Single-residue variants of an antibody Fv against a deazaflavin-dependent nitroreductase

The starting design is an antibody Fv that sits on a mostly helical surface of its target, a deazaflavin-dependent nitroreductase family protein from the Terrabacteria group. All structures and binding effects described here are computed and await testing by experiment.

Target sequence: MNPTDSPIDWVAKHIKEYIETDGRKGHRRWGVTTLLLITRGRRSGLPRRTALIYGTDGERLVVVGSNGGADAHPAWYLNLLAEPSAHVQVGAEQFAVTAVEAEGEERERLWEMMAGLWADYERYRTGTSRAIPVVVLERAGPSAG

Starting design: VH: QVQLQESGPGLVKPSETLSLTCTVSGFSVTSYFLHWVRQAPGKGLEWLGVITSDGKIFYNTPFTSRLTISVDTSKNQFSLKLSSVTAADTAVYYCARSDAGALAHWGQGTLVTVSS VL: EIVLTQSPDFQSVTPKEKVTITCRASQSVSYGLHWYQQKPDQSPKLLIKHADLLHSGIPSRFSGSGSGTDFTLTINSLEAEDAATYYCQQSRFFPRTFGQGTKLEIK

Predicted complex (target, then binder):
Amino acid sequence: MNPTDSPIDWVAKHIKEYIETDGRKGHRRWGVTTLLLITRGRRSGLPRRTALIYGTDGERLVVVGSNGGADAHPAWYLNLLAEPSAHVQVGAEQFAVTAVEAEGEERERLWEMMAGLWADYERYRTGTSRAIPVVVLERAGPSAG
Amino acid sequence: QVQLQESGPGLVKPSETLSLTCTVSGFSVTSYFLHWVRQAPGKGLEWLGVITSDGKIFYNTPFTSRLTISVDTSKNQFSLKLSSVTAADTAVYYCARSDAGALAHWGQGTLVTVSS
Amino acid sequence: EIVLTQSPDFQSVTPKEKVTITCRASQSVSYGLHWYQQKPDQSPKLLIKHADLLHSGIPSRFSGSGSGTDFTLTINSLEAEDAATYYCQQSRFFPRTFGQGTKLEIK
């Protein structure tokens, strides 16, 4: 599987360093933690890779579909709406996840957490009319049950 | 209504541990980032550290070896311990809650004096 | 660590004047810059959040501008009650940091 990297220069450089160093460069950067997310392109069917700031909520990973404040949803979010199964790299660890969008009071709690990590999210929220999604990524492992 | 209130001894001897508790109401300690900030007499504001809503802790660099921040969710409180204090640690200590990074809610502050 | 440098350290001002205070960050904090007012023996009070958003309940004579490394707090038509010390604070990086403060006095 050879996902397409982001076309934005600084994002592509960040992803390259992340992969080459097994997360030693990039997992912690800019005062936050980041992960690599691989989704299936909703139109192409091909794997697409991007880098996102993440927070944690217990064992769950939390990401925000801010798209830098743009009015359009990011491609990775639309890909997850079509296929919620995805893969992540978190530091040196790689694993499958299932995406669930946070709603209601859980969304608001996780929003405050993410905006506390990256205050620009609040500026993005006030600067766009679209509801910025908060997405929970749960490790998709064998159920013990 | 959101409220924060610091409590603890106002006088601490040199080399001992300064211990403060912030009691909050109107919100859960697990839903927001909670900070400690201090201000020495006549000086500016100094950020000490934070506990995030998911339990991660960040300290200001000079304090990483002496400062402990903790939370007690059952009492809706969070606490500060600063070990091996000196007169330089005399300050008003504030607890605060941030909203999306901005420190929108502050306690009244409590003066802690380090003196023999 | 992000150093925030305010200018000036101190200013004596006349009521009704326009006052500007600057805050310069040692590296970009984007819009993660907030302004506080502190009067003697009081807790700091949030004025401006995210560079330019007026906090609820703050008079409209206060405004903020800037992004990246250079930020300005403006007080249009200063009032006597605005005599206070003003701080900027960044929230892009840990550790959070404050500027050294700007003290305004009325003459």
């Amino acid at each position: 599987m050879n996902p397409t990297d982001s076309p934005i220069d600084w994002v592509a450089k960040h992803i390259k360093e992340y992969i080459e160093t097994d997360g030693r460069k990039g997992h912690r950067r800019w005062g936050v933690t980041t992960l690599l997310l691989i989704t299936r392109g909703r139109r192409s069917g091909l794997p697409r890779r991007t880098a996102l700031i993440y927070g944690t909520d217990g064992e769950r990973l939390v990401v925000v579909g801010s798209n830098g404040g743009a009015d359009a949803h990011p491609a990775w979010y639309l890909n997850l709406l079509a296929e919620p199964s995805a893969h992540v790299q978190v530091g040196a660890e790689q694993f499958a996840v299932t995406a669930v969008e946070a709603e209601g009071e859980e969304r608001e709690r996780l929003w405050e957490m993410m905006a506390g990590l990256w205050a620009d999210y609040e500026r993005y929220r006030t600067g766009t009319s679209r509801a910025i999604p908060v997405v929970v990524l749960e490790r998709a492992g064998p159920s013990a049950g | 209504q959101v409220q924060l209130q610091e409590s603890g001894p106002g006088l601490v001897k040199p080399s001992e541990t300064l211990s403060l508790t912030c009691t909050v109401s109107g919100f859960s300690v697990t839903s927001y980032f909670l900070h400690w900030v201090r201000q020495a007499p006549g000086k500016g504001l100094e950020w000490l550290g934070v506990i995030t809503s998911d339990g991660k802790i960040f300290y200001n660099t000079p304090f990483t070896s002496r400062l402990t921040i903790s939370v007690d969710t059952s009492k809706n409180q969070f606490s500060l311990k600063l070990s091996s204090v000196t007169a330089a640690d005399t300050a008003v200590y504030y607890c605060a809650r941030s909203d999306a990074g901005a420190l929108a809610h502050w306690g009244q502050g409590t003066l802690v004096t380090v003196s023999s | 660590e992000i150093v925030l440098t305010q200018s000036p350290d101190f200013q004596s001002v006349t009521p009704k004047e326009k006052v500007t205070i600057t805050c310069r960050a040692s590296q970009s904090v984007s819009y993660g810059l907030h302004w506080y007012q502190q009067k003697p023996d009081q807790s700091p009070k949030l004025l401006i959040k995210h560079a330019d958003l007026l906090h609820s309940g703050i008079p409209s004579r206060f405004s903020g501008s800037g992004s990246g490394t250079d930020f300005t707090l403006t007080i249009n038509s200063l009032e006597a009650e605005d005599a206070a010390t003003y701080y900027c604070q960044q929230s892009r990086f840990f550790p959070r940091t404050f500027g050294q403060g700007t003290k305004l006095e009325i003459k």

Residues are numbered sequentially along each chain. The heavy-chain loops cover target Glu112 to Leu117 and also reach Thr56 and Glu122. The light-chain loops meet target Trp30, Gly116, Trp118 and the charged patch of Asp120, Glu122 and Arg123. Each candidate is made from and compared with the working design, the best one so far.

1. With heavy-chain Gly101 changed to Ser, predicted binding improves. The glycine, in CDR-H3, only grazes target Ala115 and Gly116, whereas serine packs against Gly116, although heavy-chain Ala100 loses its contact with target Ala115. The small side chain may fill a gap or steady the loop. The change is carried forward.

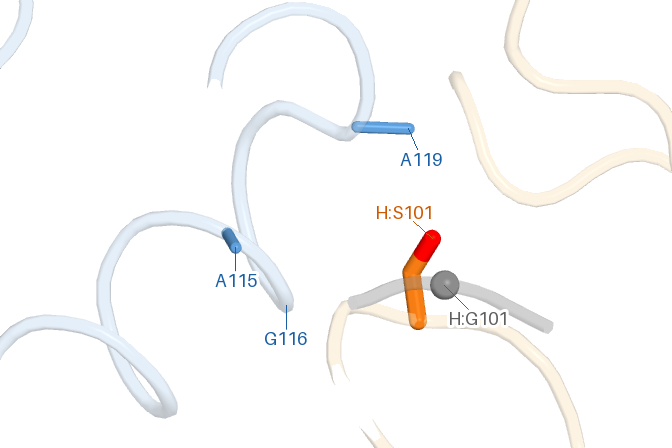
Heavy-chain Gly101 (gray) to Ser (orange), with target Ala115, Gly116 and Ala119 in blue. Each close-up shows one of several predicted models, with close polar atoms joined by dashes; some don't hold up in repeat predictions, and the text doesn't count them.

2. For heavy-chain Ala100 to Val, the computed verdict is strongly unfavorable. This CDR-H3 alanine hydrogen-bonds through its backbone to target Glu112 and rests against Glu122. The valine candidate cannot be placed reliably on the target, perhaps because a branched side chain does not fit where the backbone approaches so closely.

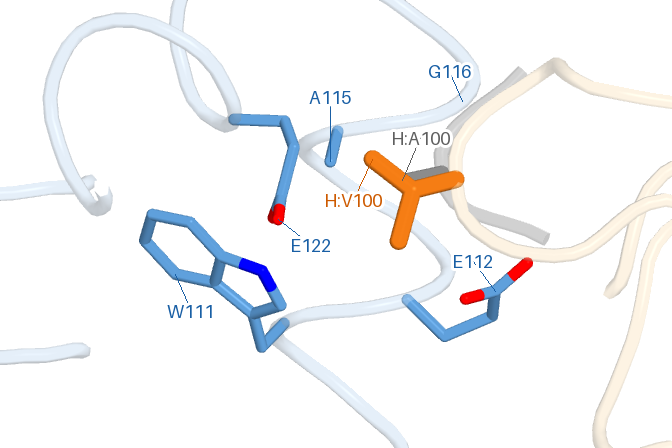
Heavy-chain Ala100 to Val, among target Trp111, Glu112, Ala115, Gly116 and Glu122.

3. Heavy-chain Lys56 to Leu yields a candidate expected to grip about as firmly as the working design. The CDR-H2 lysine hydrogen-bonds to target Thr56, while leucine makes no consistent contact, so that bond seems to contribute little overall. The working design keeps lysine.

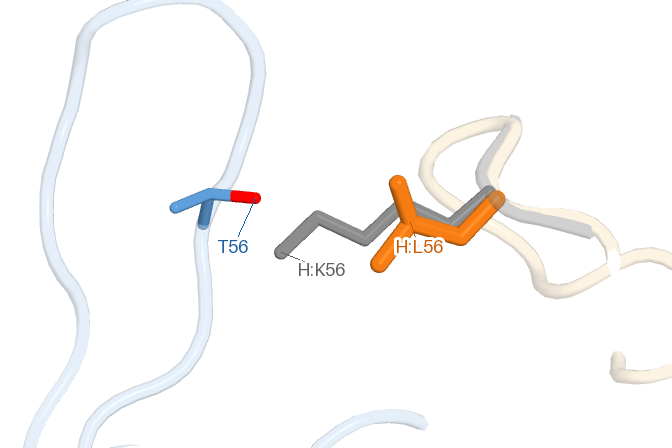
Heavy-chain Lys56 to Leu, beside target Thr56.

4. Modelled binding after changing light-chain Arg96 to Leu is much weaker. From CDR-L3, the arginine donates a hydrogen bond to the backbone of target Gly116. Leucine has neither the reach nor a side-chain donor, which may explain why no dependable binding arrangement emerges.

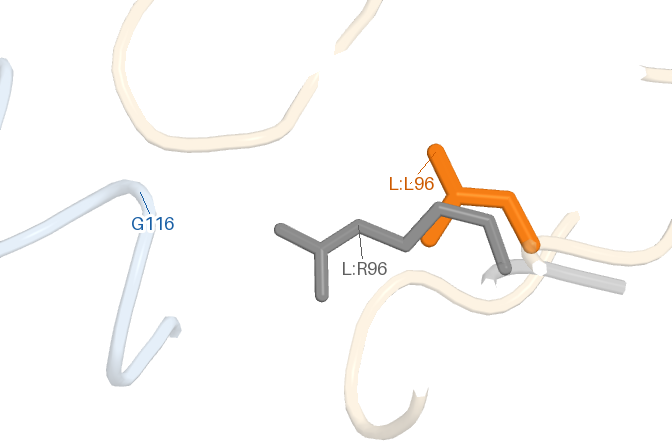
Light-chain Arg96 to Leu, with target Gly116.

5. The light-chain Gly32 to Asp candidate is predicted to engage the target far less strongly than the working design. This CDR-L1 glycine lightly touches target Ala119 and Asp120. With aspartate the placement of the Fv is uncertain, plausibly because bulk and negative charge are added beside an acidic target residue.

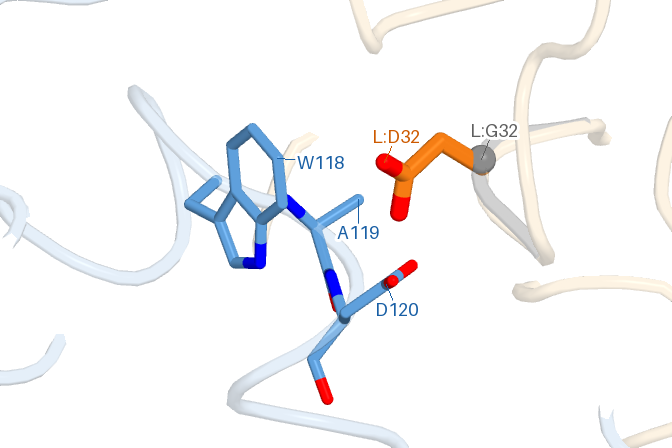
Light-chain Gly32 to Asp, laid onto the working design's pose near target Trp118, Ala119 and Asp120.

6. With light-chain Phe94 changed to Tyr, predicted binding deteriorates sharply. The CDR-L3 phenylalanine only brushes target Gly116 and Leu117, and the tyrosine candidate has no well-defined position on the target. Such slight contacts do not explain why one added hydroxyl costs so much.

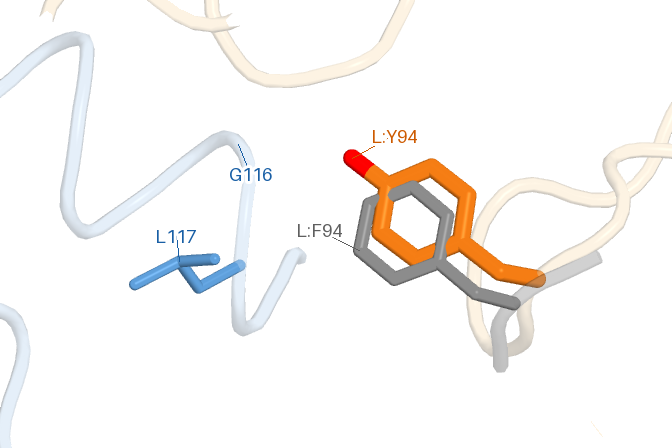
Light-chain Phe94 to Tyr, near target Gly116 and Leu117.

7. For heavy-chain Tyr32 to Trp, the modelled effect is highly unfavorable. Both rings lie against target Glu112 from CDR-H1, so the contacts leave the loss unexplained. The larger ring or the missing hydroxyl could be responsible.

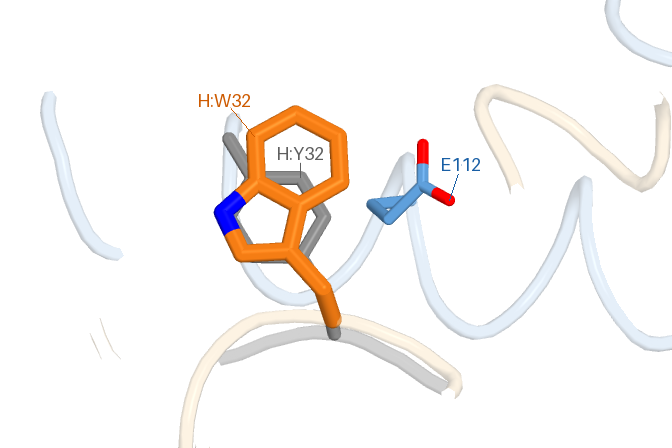
Heavy-chain Tyr32 to Trp, beside target Glu112.

8. Heavy-chain Ser31 to Gly gives a candidate expected to hold the target far less firmly. The serine, also in CDR-H1, makes only marginal contact with target Arg109 and Glu112, yet with glycine no reliable complex is found. Added flexibility in the loop is one possible cause.

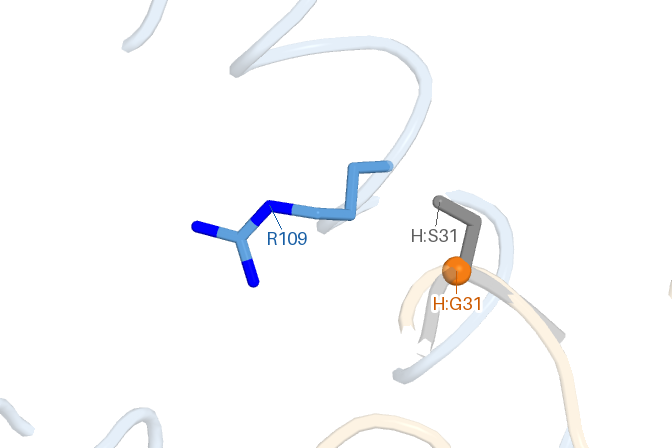
Heavy-chain Ser31 to Gly, with target Arg109.

9. Computed binding after changing light-chain Tyr31 to Arg is much weaker. The CDR-L1 tyrosine packs against target Pro3 and Arg123. Arginine still lies against Arg123 but loses the proline contact and brings two positive charges together, which probably repel.

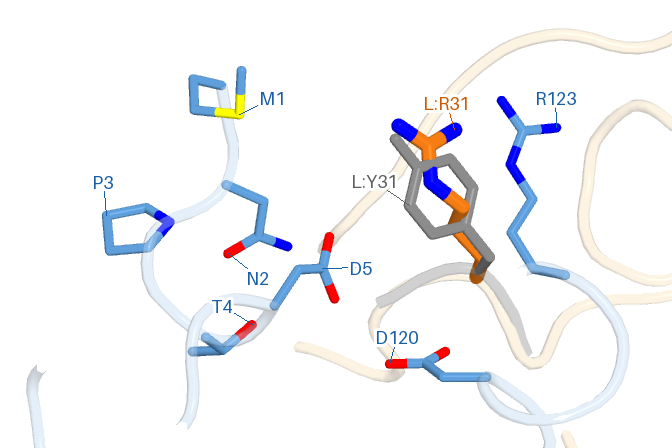
Light-chain Tyr31 to Arg, with target Met1 to Asp5, Asp120 and Arg123.

10. The heavy-chain Ala100 to Ile candidate is predicted to engage far more weakly than the working design. Alanine sits close against target Glu112 and Glu122, whereas isoleucine, like valine, leaves the complex poorly defined. Together the two results suggest too little room for a branched side chain.

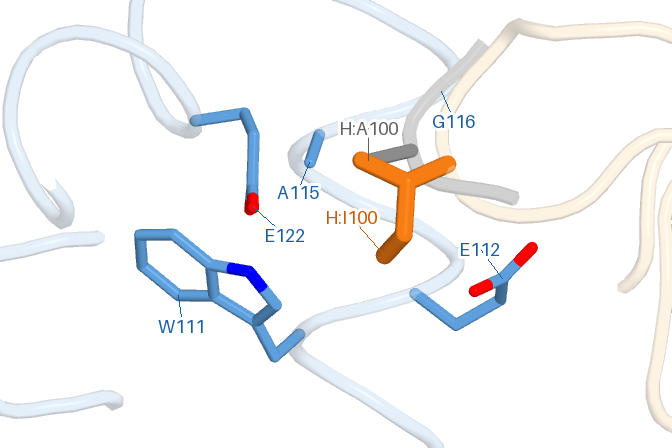
Heavy-chain Ala100 to Ile, among target Trp111, Glu112, Ala115, Gly116 and Glu122.

11. With light-chain Ser91 changed to His, modelled binding falls steeply. At this CDR-L3 position both residues just skim target Ala119, so direct contacts do not account for the drop. The ring may crowd neighboring antibody residues.

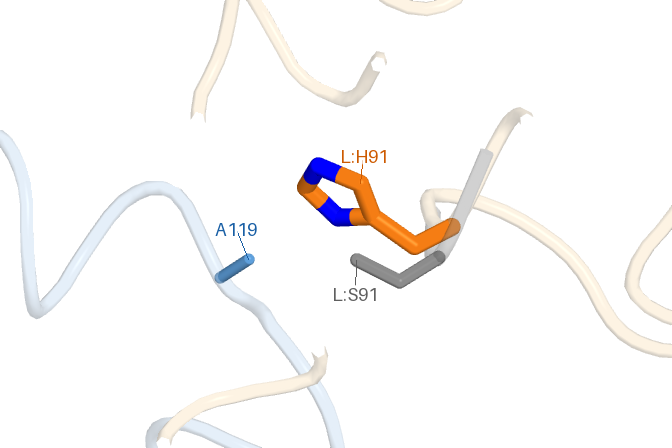
Light-chain Ser91 to His, near target Ala119.

12. For heavy-chain Phe33 to Thr, the predicted verdict is strongly unfavorable. The CDR-H1 ring covers a nonpolar patch formed by target Met113, Gly116 and Leu117. Threonine is probably too small and polar to do the same, and the candidate cannot be positioned with confidence.

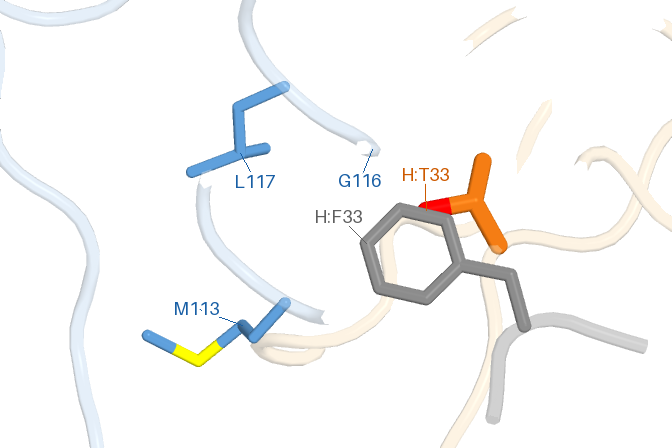
Heavy-chain Phe33 to Thr, with target Met113, Gly116 and Leu117.

13. Light-chain Ser91 to Ala yields a candidate expected to grip much more firmly. Alanine, like serine, hardly touches target Ala119, but the interface shifts elsewhere: light-chain His50 gains a backbone hydrogen bond to target Arg123, and heavy-chain Ser101 no longer packs against target Gly116. Taken with the histidine result, this suggests that a small nonpolar residue lets the surrounding loops settle better. The change joins the working design.

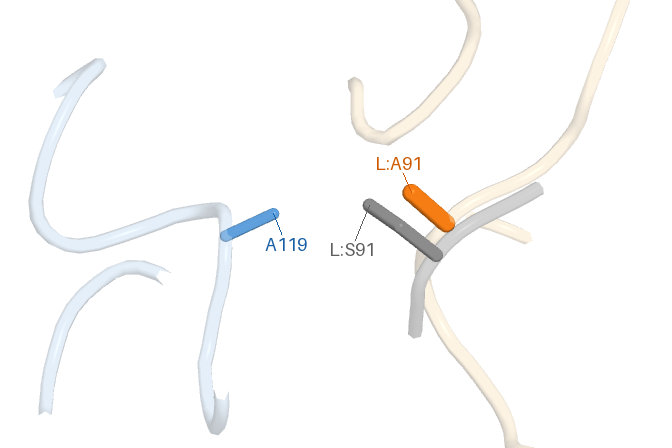
Light-chain Ser91 to Ala, near target Ala119.

14. Predicted binding after changing heavy-chain Lys56 to Gln is stronger. Glutamine gives up the hydrogen bond to target Thr56 and only grazes Arg28 and Leu117. Elsewhere, light-chain Leu53 gains contact with target Thr126, while heavy-chain Asp54 loses its packing against target Thr56 but still hydrogen-bonds to it. Leucine also removes the charge yet brings no gain, so a neutral polar side chain may suit this position best. The change is kept.

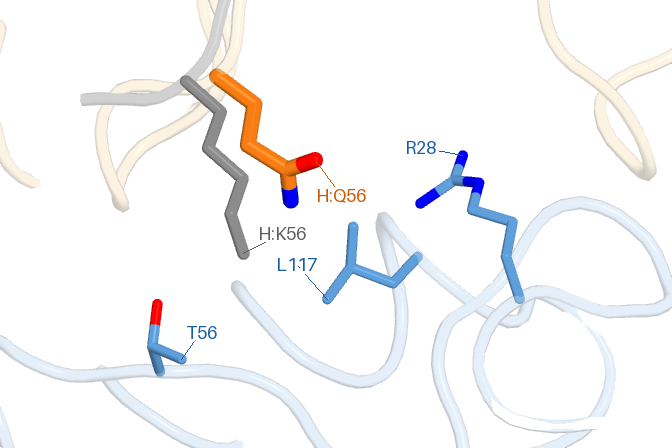
Heavy-chain Lys56 to Gln, with target Arg28, Thr56 and Leu117.

The best design overall is candidate 14, which combines heavy-chain Gly101 to Ser, light-chain Ser91 to Ala and heavy-chain Lys56 to Gln. It is predicted to bind far better than the starting design, and its interface is modelled with confidence.

Final design: VH: QVQLQESGPGLVKPSETLSLTCTVSGFSVTSYFLHWVRQAPGKGLEWLGVITSDGQIFYNTPFTSRLTISVDTSKNQFSLKLSSVTAADTAVYYCARSDASALAHWGQGTLVTVSS VL: EIVLTQSPDFQSVTPKEKVTITCRASQSVSYGLHWYQQKPDQSPKLLIKHADLLHSGIPSRFSGSGSGTDFTLTINSLEAEDAATYYCQQARFFPRTFGQGTKLEIK

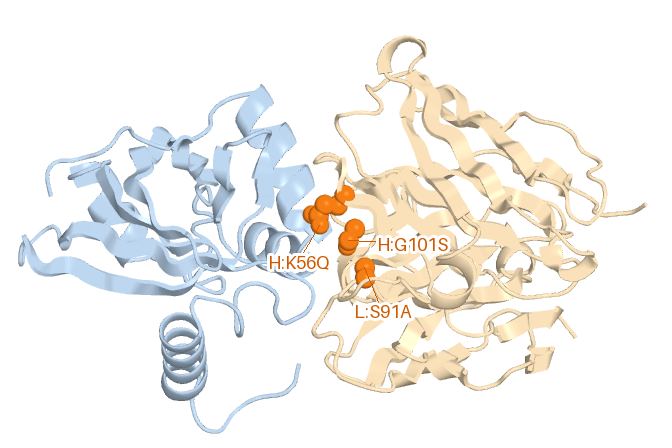
The final complex, with the target in pale blue, the Fv in pale orange and the side chains that differ from the start as orange spheres.

Against this target, the predictions favor a close fit to the stretch from target Glu112 to Arg123. On the heavy-chain side, this calls for aromatic Phe33 over target Met113, Gly116 and Leu117, Tyr32 against target Glu112, and a small Ala100 whose backbone bonds to that same glutamate. On the light-chain side, it calls for Arg96 bonding to the backbone of target Gly116 and an uncharged ring, Tyr31, against target Arg123. Light-chain Asp52 forms a salt bridge with target Arg123 and light-chain Ser30 hydrogen-bonds to target Asp120, though no candidate tests either.

The predicted gains come from positions with light or dispensable contacts: serine at heavy-chain 101, alanine at light-chain 91 and glutamine at heavy-chain 56. Light contact does not make a position free to vary, however, since the predictions also strongly prefer heavy-chain Ser31 to glycine and light-chain Phe94 to tyrosine. They further argue against branched residues at heavy-chain 100, larger rings at heavy-chain 32, bulk at light-chain 91, a small polar residue at heavy-chain 33, and like charges beside target Asp120 or Arg123.